Substitutions in a minibinder against SufU

The target is the Fe-S cluster assembly sulfur transfer protein SufU from Roseivirga, or possibly one domain of it.

Target sequence: MNKALQSLYKEVILSRAKVPRYECKAPDLVPTVEAYNPLCGDKFYLYVSIEDGVFKELKFSGFGCSISKASTDVMCDALSHKTIQEGLLIIDTFLELIDDKSSVSPEQLTDSKELLAFAAARDFPERKTCANLGWEALRLHLQSL

Starting minibinder: RRRFRPEDAGFKSEREARRYARFLYNIFGDYAEAMARDEFGRRDSPEARERYAWFRDEIREYKAQQ

Here is the predicted structure of the unmutated complex.
């Protein structure tokens, strides 16, 4: 695994888990999406506001490890103010970034350092659910619209 | 009273789980045990304590070899 990717992974995980930008601590909102990991019991709620086909606001709450919290925070950041179609493309890009079966170099998939950091997860496909928990749940929700 | 086995946390084998414990140390250094507690030991239950202890012990053993 690339030492630059390892360093980036550490930096993104520690910063976003410590100071998440999109975490909501006022849980009286009704969640749009629920994301649950049965292996560890982690559970996130997503609060998604879409107006005229555009993500106006994304927030999350719940209970999860630093990896899943950081990944979900990065998701909210990446999708904010995107159209639903742009969002689905970003989600597909992220899911391929962490896919150990992809033959495409992570650097060819994205220029975003925050997304790129999660390519380190390719080395541990057993922990993929930690990284993709919110992304998969949101993808399924968007596809059902 | 079943003792924790890494397959209970979704790893294909003890070897793969050990590789992950070493990855945590190689990435996080002195924070690796905190990351393992965060990932495997957050719940207040015997199962979570045993799960965390397994990864903690593997991390400590690997650190001692460095």
């Amino acid at each position: 695994m690339n030492k630059a990717l390892q360093s980036l992974y550490k930096e993104v995980i520690l910063s976003r888990a410590k100071v998440p930008r999109y975490e909501c601590k006022a849980p009286d909102l009704v969640p749009t999406v629920e994301a649950y990991n049965p292996l560890c019991g982690d559970k996130f709620y997503l609060y998604v506001s879409i107006e005229d086909g555009v993500f106006k606001e994304l927030k999350f709450s719940g209970f999860g490890c630093s990896i899943s919290k950081a990944s979900t925070d990065v998701m909210c950041d990446a999708l904010s103010h995107k159209t639903i179609q742009e969002g689905l493309l970003i989600i597909d890009t992220f899911l391929e970034l962490i896919d150990d079966k992809s033959s495409v170099s992570p650097e060819q998939l994205t220029d975003s350092k925050e997304l790129l950091a999660f390519a380190a997860a390719r080395d541990f496909p057993e922990r993929k659910t930690c990284a993709n928990l919110g992304w998969e749940a949101l993808r399924l929700h968007l596809q059902s619209l | 009273r079943r003792r924790f086995r890494p397959e209970d946390a979704g790893f294909k084998s003890e070897r793969e789980a050990r590789r992950y414990a070493r990855f945590l140390y190689n990435i996080f250094g002195d924070y690796a045990e905190a990351m393992a507690r965060d990932e495997f030991g957050r719940r207040d239950s015997p199962e979570a304590r045993e799960r965390y202890a397994w990864f903690r012990d593997e991390i400590r053993e690997y650190k001692a070899q460095q």

Every structure and binding outcome described here was computed, and none was measured.

The first round applied K12Y/Y20E/R42S to the starting design. Binder K12 lay against target E126, and Y20 against target F124 and R127. Binder R42 formed a salt bridge with target D42 and ran along F63, G64 and C65. Computed binding went down sharply, and the starting design remained the current lead. The variant could not be placed reliably on the target. Losing an aromatic ring and a salt bridge together was a plausible cause.

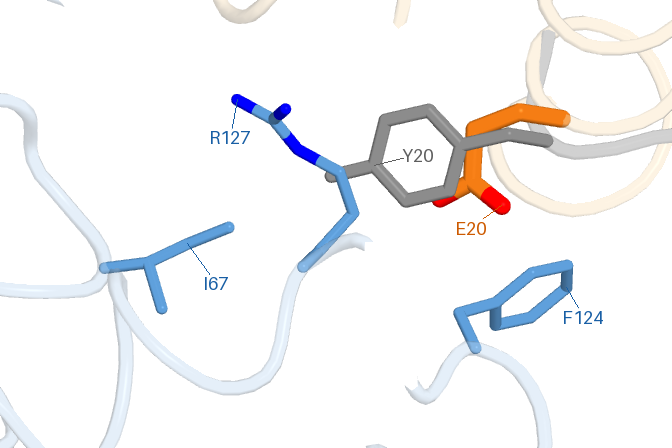
Y20E, laid onto the earlier design's pose near target I67, F124 and R127, with the old side chain gray, the new one orange and target residues blue. In every panel, a dashed line is a polar contact in that particular model; the description keeps to bonds found in a majority of the models.

Round 2 made I27V in the binder's first helix, where isoleucine rested on target Q6 and K10. The modelled interaction got stronger, and the variant became the current lead. Valine kept both partners, so the contacts did not explain the gain. A slightly smaller branched side chain may have fitted more comfortably against this target helix.

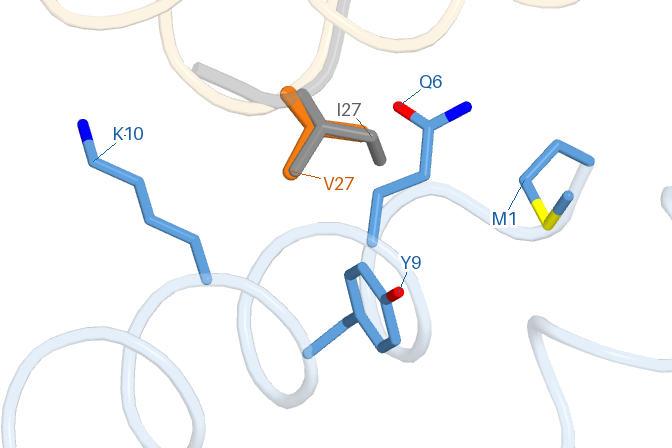
I27V beside target M1, Q6, Y9 and K10.

Round 3 combined F11T/F23Y/R42K. Binder F11 had covered target E126 and R127, F23 had met target M1, Y9 and F124, and R42 had paired with target D42. The result was a predicted loss, and the substitutions were dropped. T11 only grazed R127, while Y23 kept F124 and hydrogen-bonded to the backbone of target A120. K42 lost the salt bridge and sat near the like charge of target K69. New contacts from binder R19 and M35 apparently did not compensate, and V27 lost target K10.

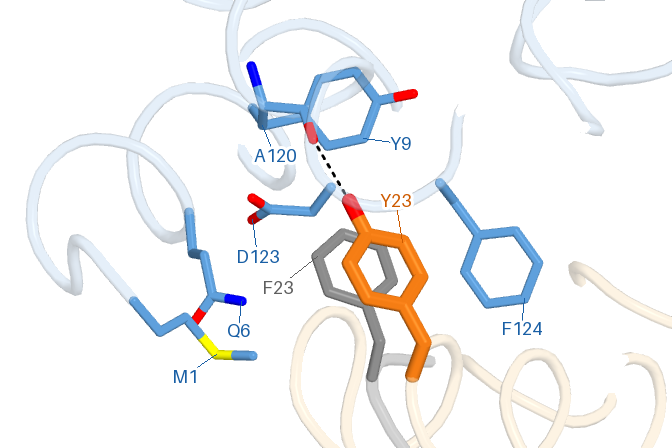
F23Y among target M1, Y9, A120, D123 and F124.

Next came V27F/F40W, at binder positions touching target Q6 and K10, and target R127, respectively. This variant was expected to be a much weaker binder and was discarded. It had no dependable bound structure. Both side chains had grown, so crowding was a reasonable guess, consistent with the earlier preference for a smaller residue at position 27.

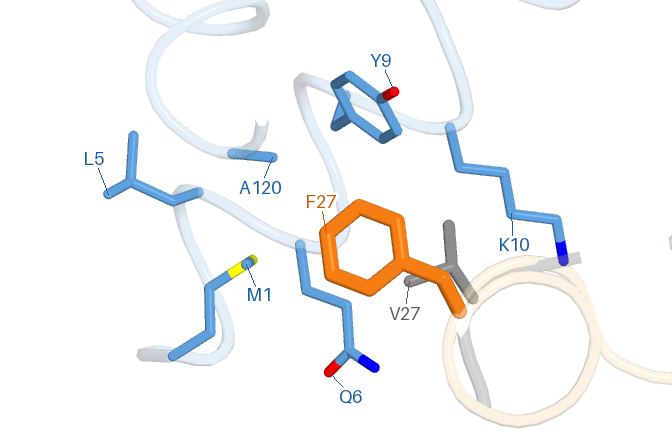
V27F near target L5, Q6, Y9 and K10.

Round 5 introduced E16A/N26D/K63R. Binder E16 sat close to target E126, another negative charge, while N26 brushed target Q6 and K63 had no lasting contact. Computed binding went up, and all three substitutions entered the current lead. A16 made only a glancing contact with E126, and D26 and R63 stayed as peripheral as their predecessors. Relief of charge repulsion was the likeliest explanation, although E16A was never tested alone.

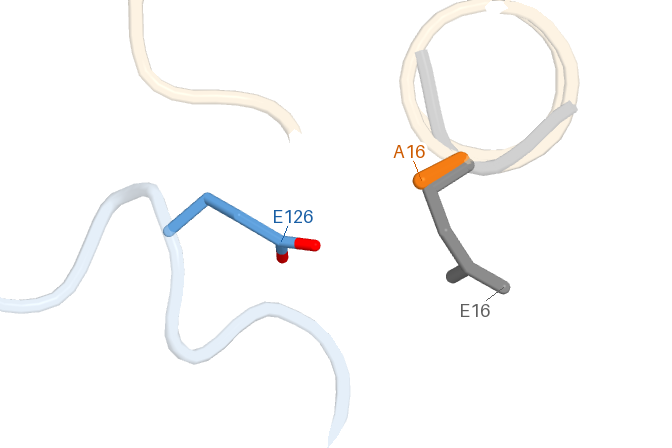
E16A beside target E126.

In round 6 the substitutions were F28D/M35Y/R43Y. Binder F28 had nestled among target Y9, K10, I13 and L14, M35 had touched target S66, and R43 had hydrogen-bonded to the backbone of target G41. The modelled interaction got much weaker, so the current lead stood. D28 formed a salt bridge with K10 but gave up the rest of that patch. Y35 reached target L14, Y43 engaged target D42 and F63, and binder D38 lost its packing against target C65 and S66. A salt bridge was probably poor compensation for uncovering a largely hydrophobic surface.

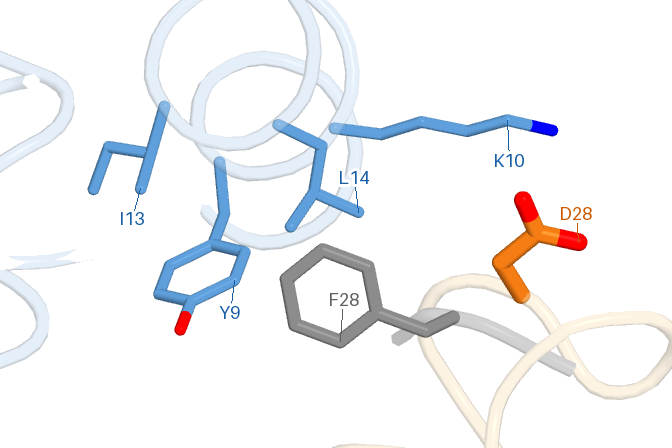
F28D against target Y9, K10, I13 and L14.

Round 7 tried F4M/R22A/W54Y, at binder positions with no persistent target contact. Computed binding stayed about level, and the variant was not adopted. The new side chains also stayed off the interface, which probably explained the indifference. Binder F28 lost target I13 and M35 lost target S66, with no evident cost.

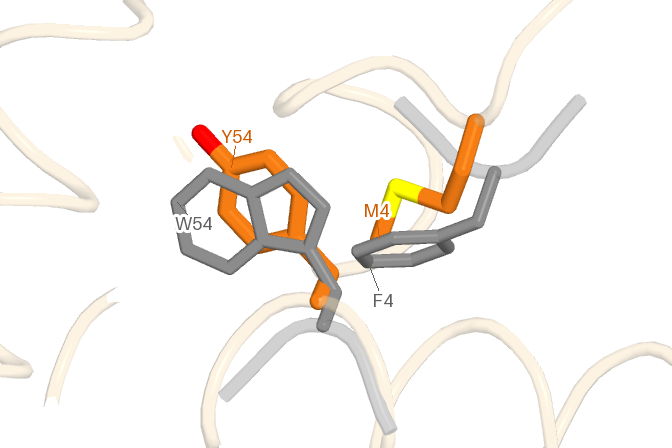
F4M and W54Y, with no target residue close enough to draw.

Round 8 made S45T/E50D, in a binder loop and the third helix, where neither residue engaged the target. The modelled interaction was essentially unchanged, and the current lead was kept. Neither replacement reached the target, though binder R43 settled against target G41. Conservative changes away from the interface seemed to matter little.

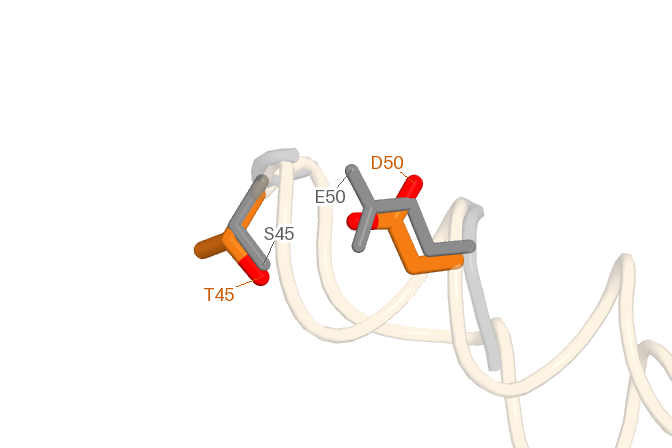
S45T and E50D, with no target residue near enough to be shown.

R19W was tested alone in round 9. The binder's arginine had hydrogen-bonded to the backbone of target D123 and leaned on F124. The substitution was expected to hurt and was set aside. Tryptophan lost the hydrogen bond and only skimmed F124, and binder M35 left target S66. The site probably favored a long, flexible donor able to reach a backbone carbonyl over a rigid ring.

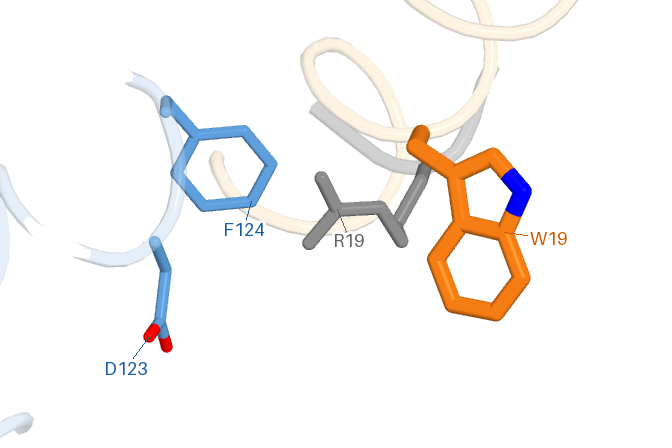
R19W beside target D123 and F124.

Round 10 paired Y20L/F23W. Binder Y20 had lain on target F124 and R127, and F23 on target M1, Y9 and F124. A large predicted loss followed, leaving the current lead in place. L20 retained both partners, and W23 retained Y9 and F124 but not M1. Such modest contact changes did not account for the size of the loss, though poorer shape matching around F124 might have.

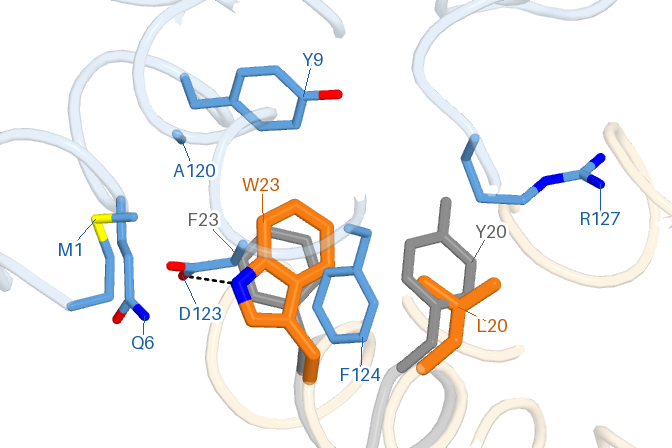
F23W and Y20L around target M1, Y9, F124 and R127.

Round 11 brought A9W/M35Y/R43M. The backbone of binder A9 hydrogen-bonded to target R127, M35 touched target S66, and R43 bonded to the backbone of target G41. Computed binding fell steeply, and nothing was carried forward. W9 preserved the backbone bond, and Y35 hydrogen-bonded to target Y9 while touching I13 and S66. However, M43 lost the bond to G41, and binder F28 lost target I13. The tyrosine may have displaced F28, and methionine could not replace arginine as a donor.

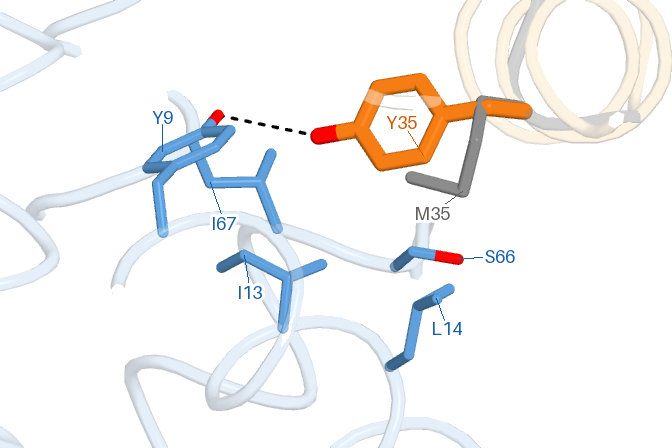
M35Y among target Y9, I13, L14, S66 and I67.

Round 12 used Y20L/E39M. Both binder residues had engaged target R127, Y20 by packing that extended to F124 and E39 through a salt bridge. The variant was expected to be a weaker binder and was not kept. L20 now touched only F124, while M39 lay against target I67 and R127 with no charge to offer. Binder F28 and M35 also lost target I13 and S66, respectively. A looser hold on R127 was the probable cause.

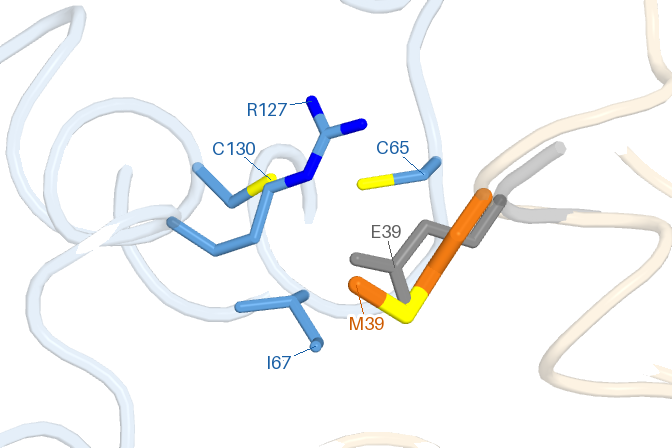
E39M near target C65, I67, R127 and C130.

A9E/F23V/F40E followed in round 13. Binder A9 and F40 had both contacted target R127, and F23 had met target M1, Y9 and F124. The combination was expected to hurt badly and was abandoned. No trustworthy complex emerged, so the cause remained uncertain. Adding acids near an arginine apparently could not make up for removing aromatic rings.

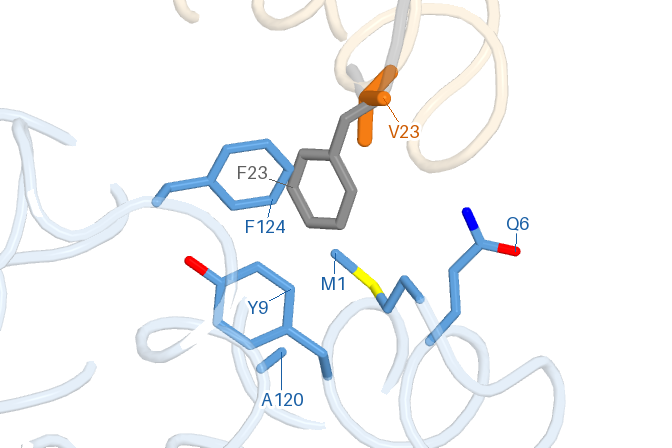
F23V near target M1, Y9, A120 and F124.

Round 14 made F23I/Y31L. Binder F23 still touched target M1, Y9 and F124, and Y31, in the second helix, rested on target L14. This was a predicted gain, and both substitutions joined the current lead. I23 sat against D123 and F124, L31 kept L14, and binder M35 lost target S66. Medium-sized aliphatic side chains may have fitted these surfaces better than rings, but neither substitution could be credited separately.

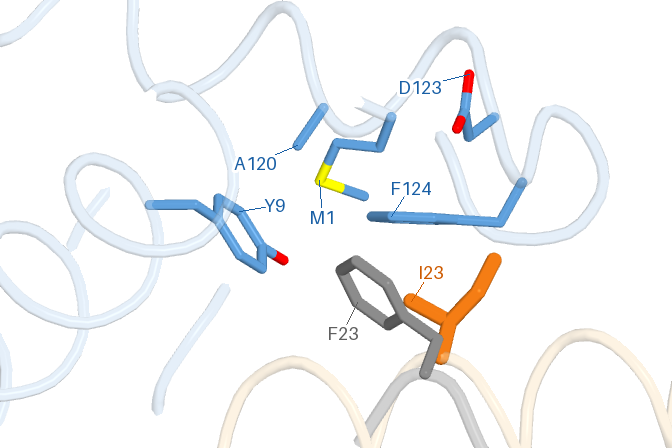
F23I among target M1, Y9, D123 and F124.

Round 15 tested K12R/E39Q. Binder K12 only brushed target E126, whereas E39 formed its salt bridge with target R127 and touched C130. The modelled interaction became far weaker, and the current lead held. The variant's position on the target was uncertain. Glutamine has nearly the shape of glutamate without the charge, making the missing salt bridge a likely factor, though K12R could have contributed.

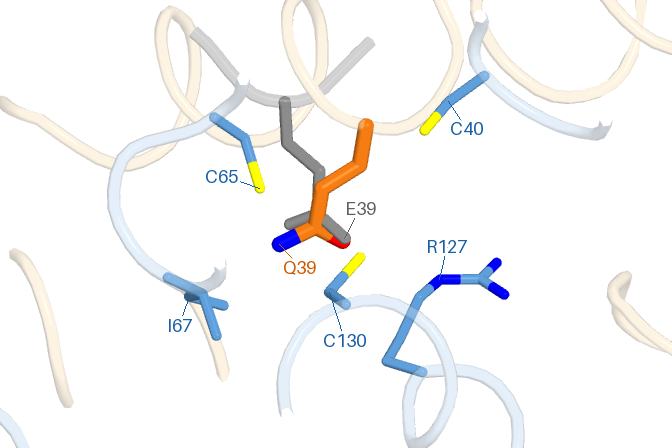
E39Q near target C40, C65, I67, R127 and C130.

In round 16, D38T/E39L altered adjacent acids in the binder's second helix. D38 had lain against target C65 and S66, hydrogen-bonding to both the backbone and side chain of S66, and E39 had paired with target R127. Computed binding dropped a long way, and the pair was rejected. Again there was no credible bound model. The loss suggested that this stretch relied on its carboxylates for polar anchoring.

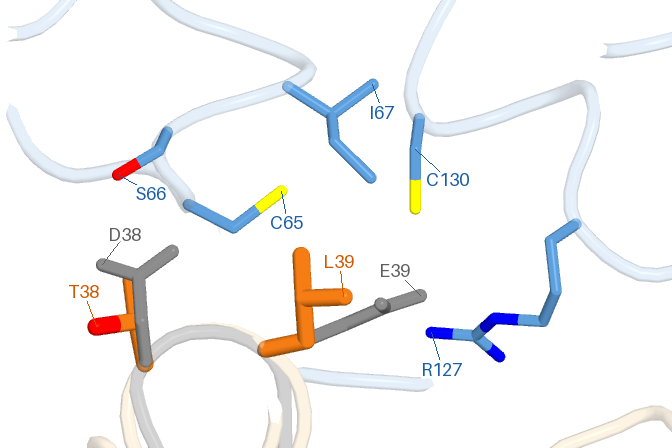
E39L and D38T, laid onto the earlier design's pose near target C65, S66, I67, R127 and C130.

Round 17 combined A9D/D38T/F40S. Binder A9 and F40 had contacted target R127, and D38 had gripped target C65 and S66. This design was expected to bind much more weakly and was not retained. D9 made a salt bridge with R127, and binder M35 regained S66. Yet T38 lost the hydrogen bond to the S66 side chain, and S40 no longer reached the target. Those losses probably outweighed the new charge pair.

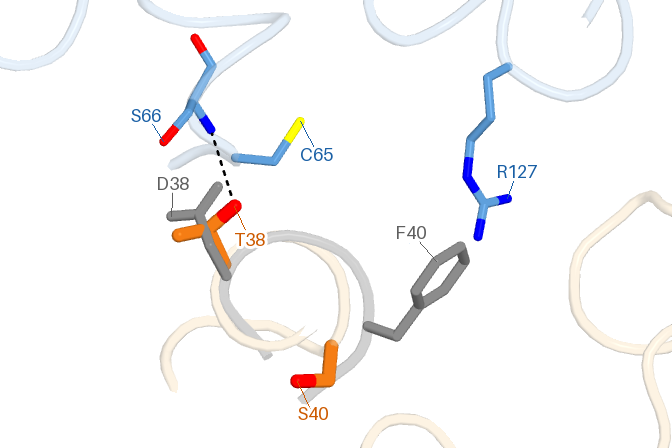
D38T and F40S near target C65, S66 and R127.

Round 18 applied A9E/K12R to the binder loop in which A9 made its backbone bond to target R127 and K12 grazed target E126. The predicted loss was large, and the current lead was unchanged. Although the new charges looked complementary to the target, no reliable complex was found and no contacts could explain the result. The loop may have needed a small residue at position 9 to keep its shape.

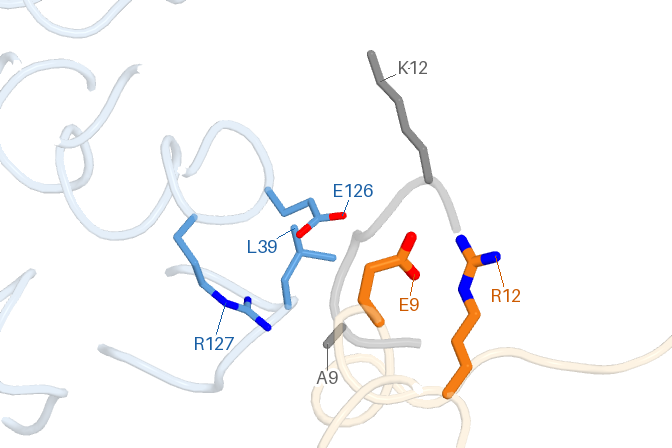
A9E and K12R near target L39, E126 and R127.

Round 19 made Y20F, removing only the hydroxyl from the binder ring that lay on target F124 and R127. The modelled interaction got weaker, so tyrosine stayed. Phenylalanine kept both partners, and the contacts offered no explanation. The hydroxyl may have suited the polar surroundings of R127 or helped position the ring.

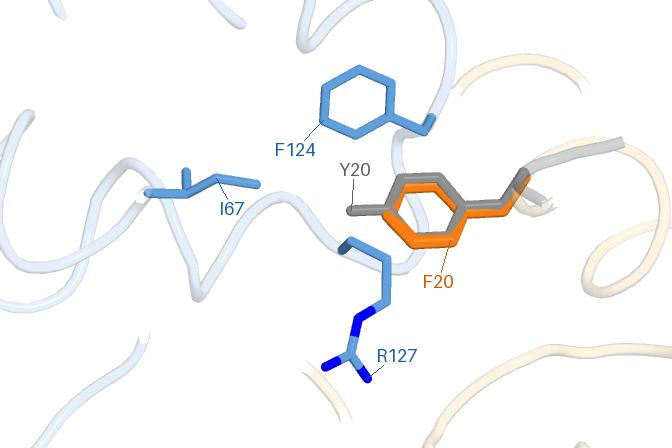
Y20F beside target I67, F124 and R127.

The best design overall came from round 14 and carried E16A/F23I/N26D/I27V/Y31L/K63R. It had a confidently modelled interface and was expected to be a far stronger binder than the starting design.

Final minibinder: RRRFRPEDAGFKSERAARRYARILYDVFGDLAEAMARDEFGRRDSPEARERYAWFRDEIREYRAQQ

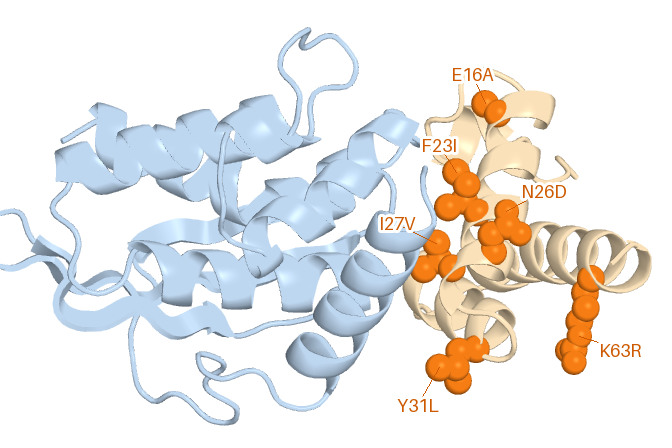
The whole final complex, with the target pale blue, the binder pale orange and side chains that differ from the start as orange spheres.

The predictions favored a binder that surrounded target R127, using the backbone of A9, the rings of F11, Y20 and F40, and the negative charge of E39. They also favored polar anchors: binder D38 at target S66, R42 at target D42, R43 at the backbone of target G41, and R19 at the backbone of target D123. Along the target helix from Q6 to L14, they favored nonpolar cover from a small V27, an aromatic F28 and an aliphatic L31, with I23 nearby against target F124.

The predictions argued against an acid at binder position 16 near target E126, bulky rings at positions 19, 27 and 35, charged or large residues at position 9, and trading nonpolar cover for a salt bridge. Only the preferences for V27 over isoleucine, R19 over tryptophan and Y20 over phenylalanine came from single substitutions, and the rest were inferred from combinations. Overall, the predictions favored keeping the anchors and modestly trimming the side chains around them.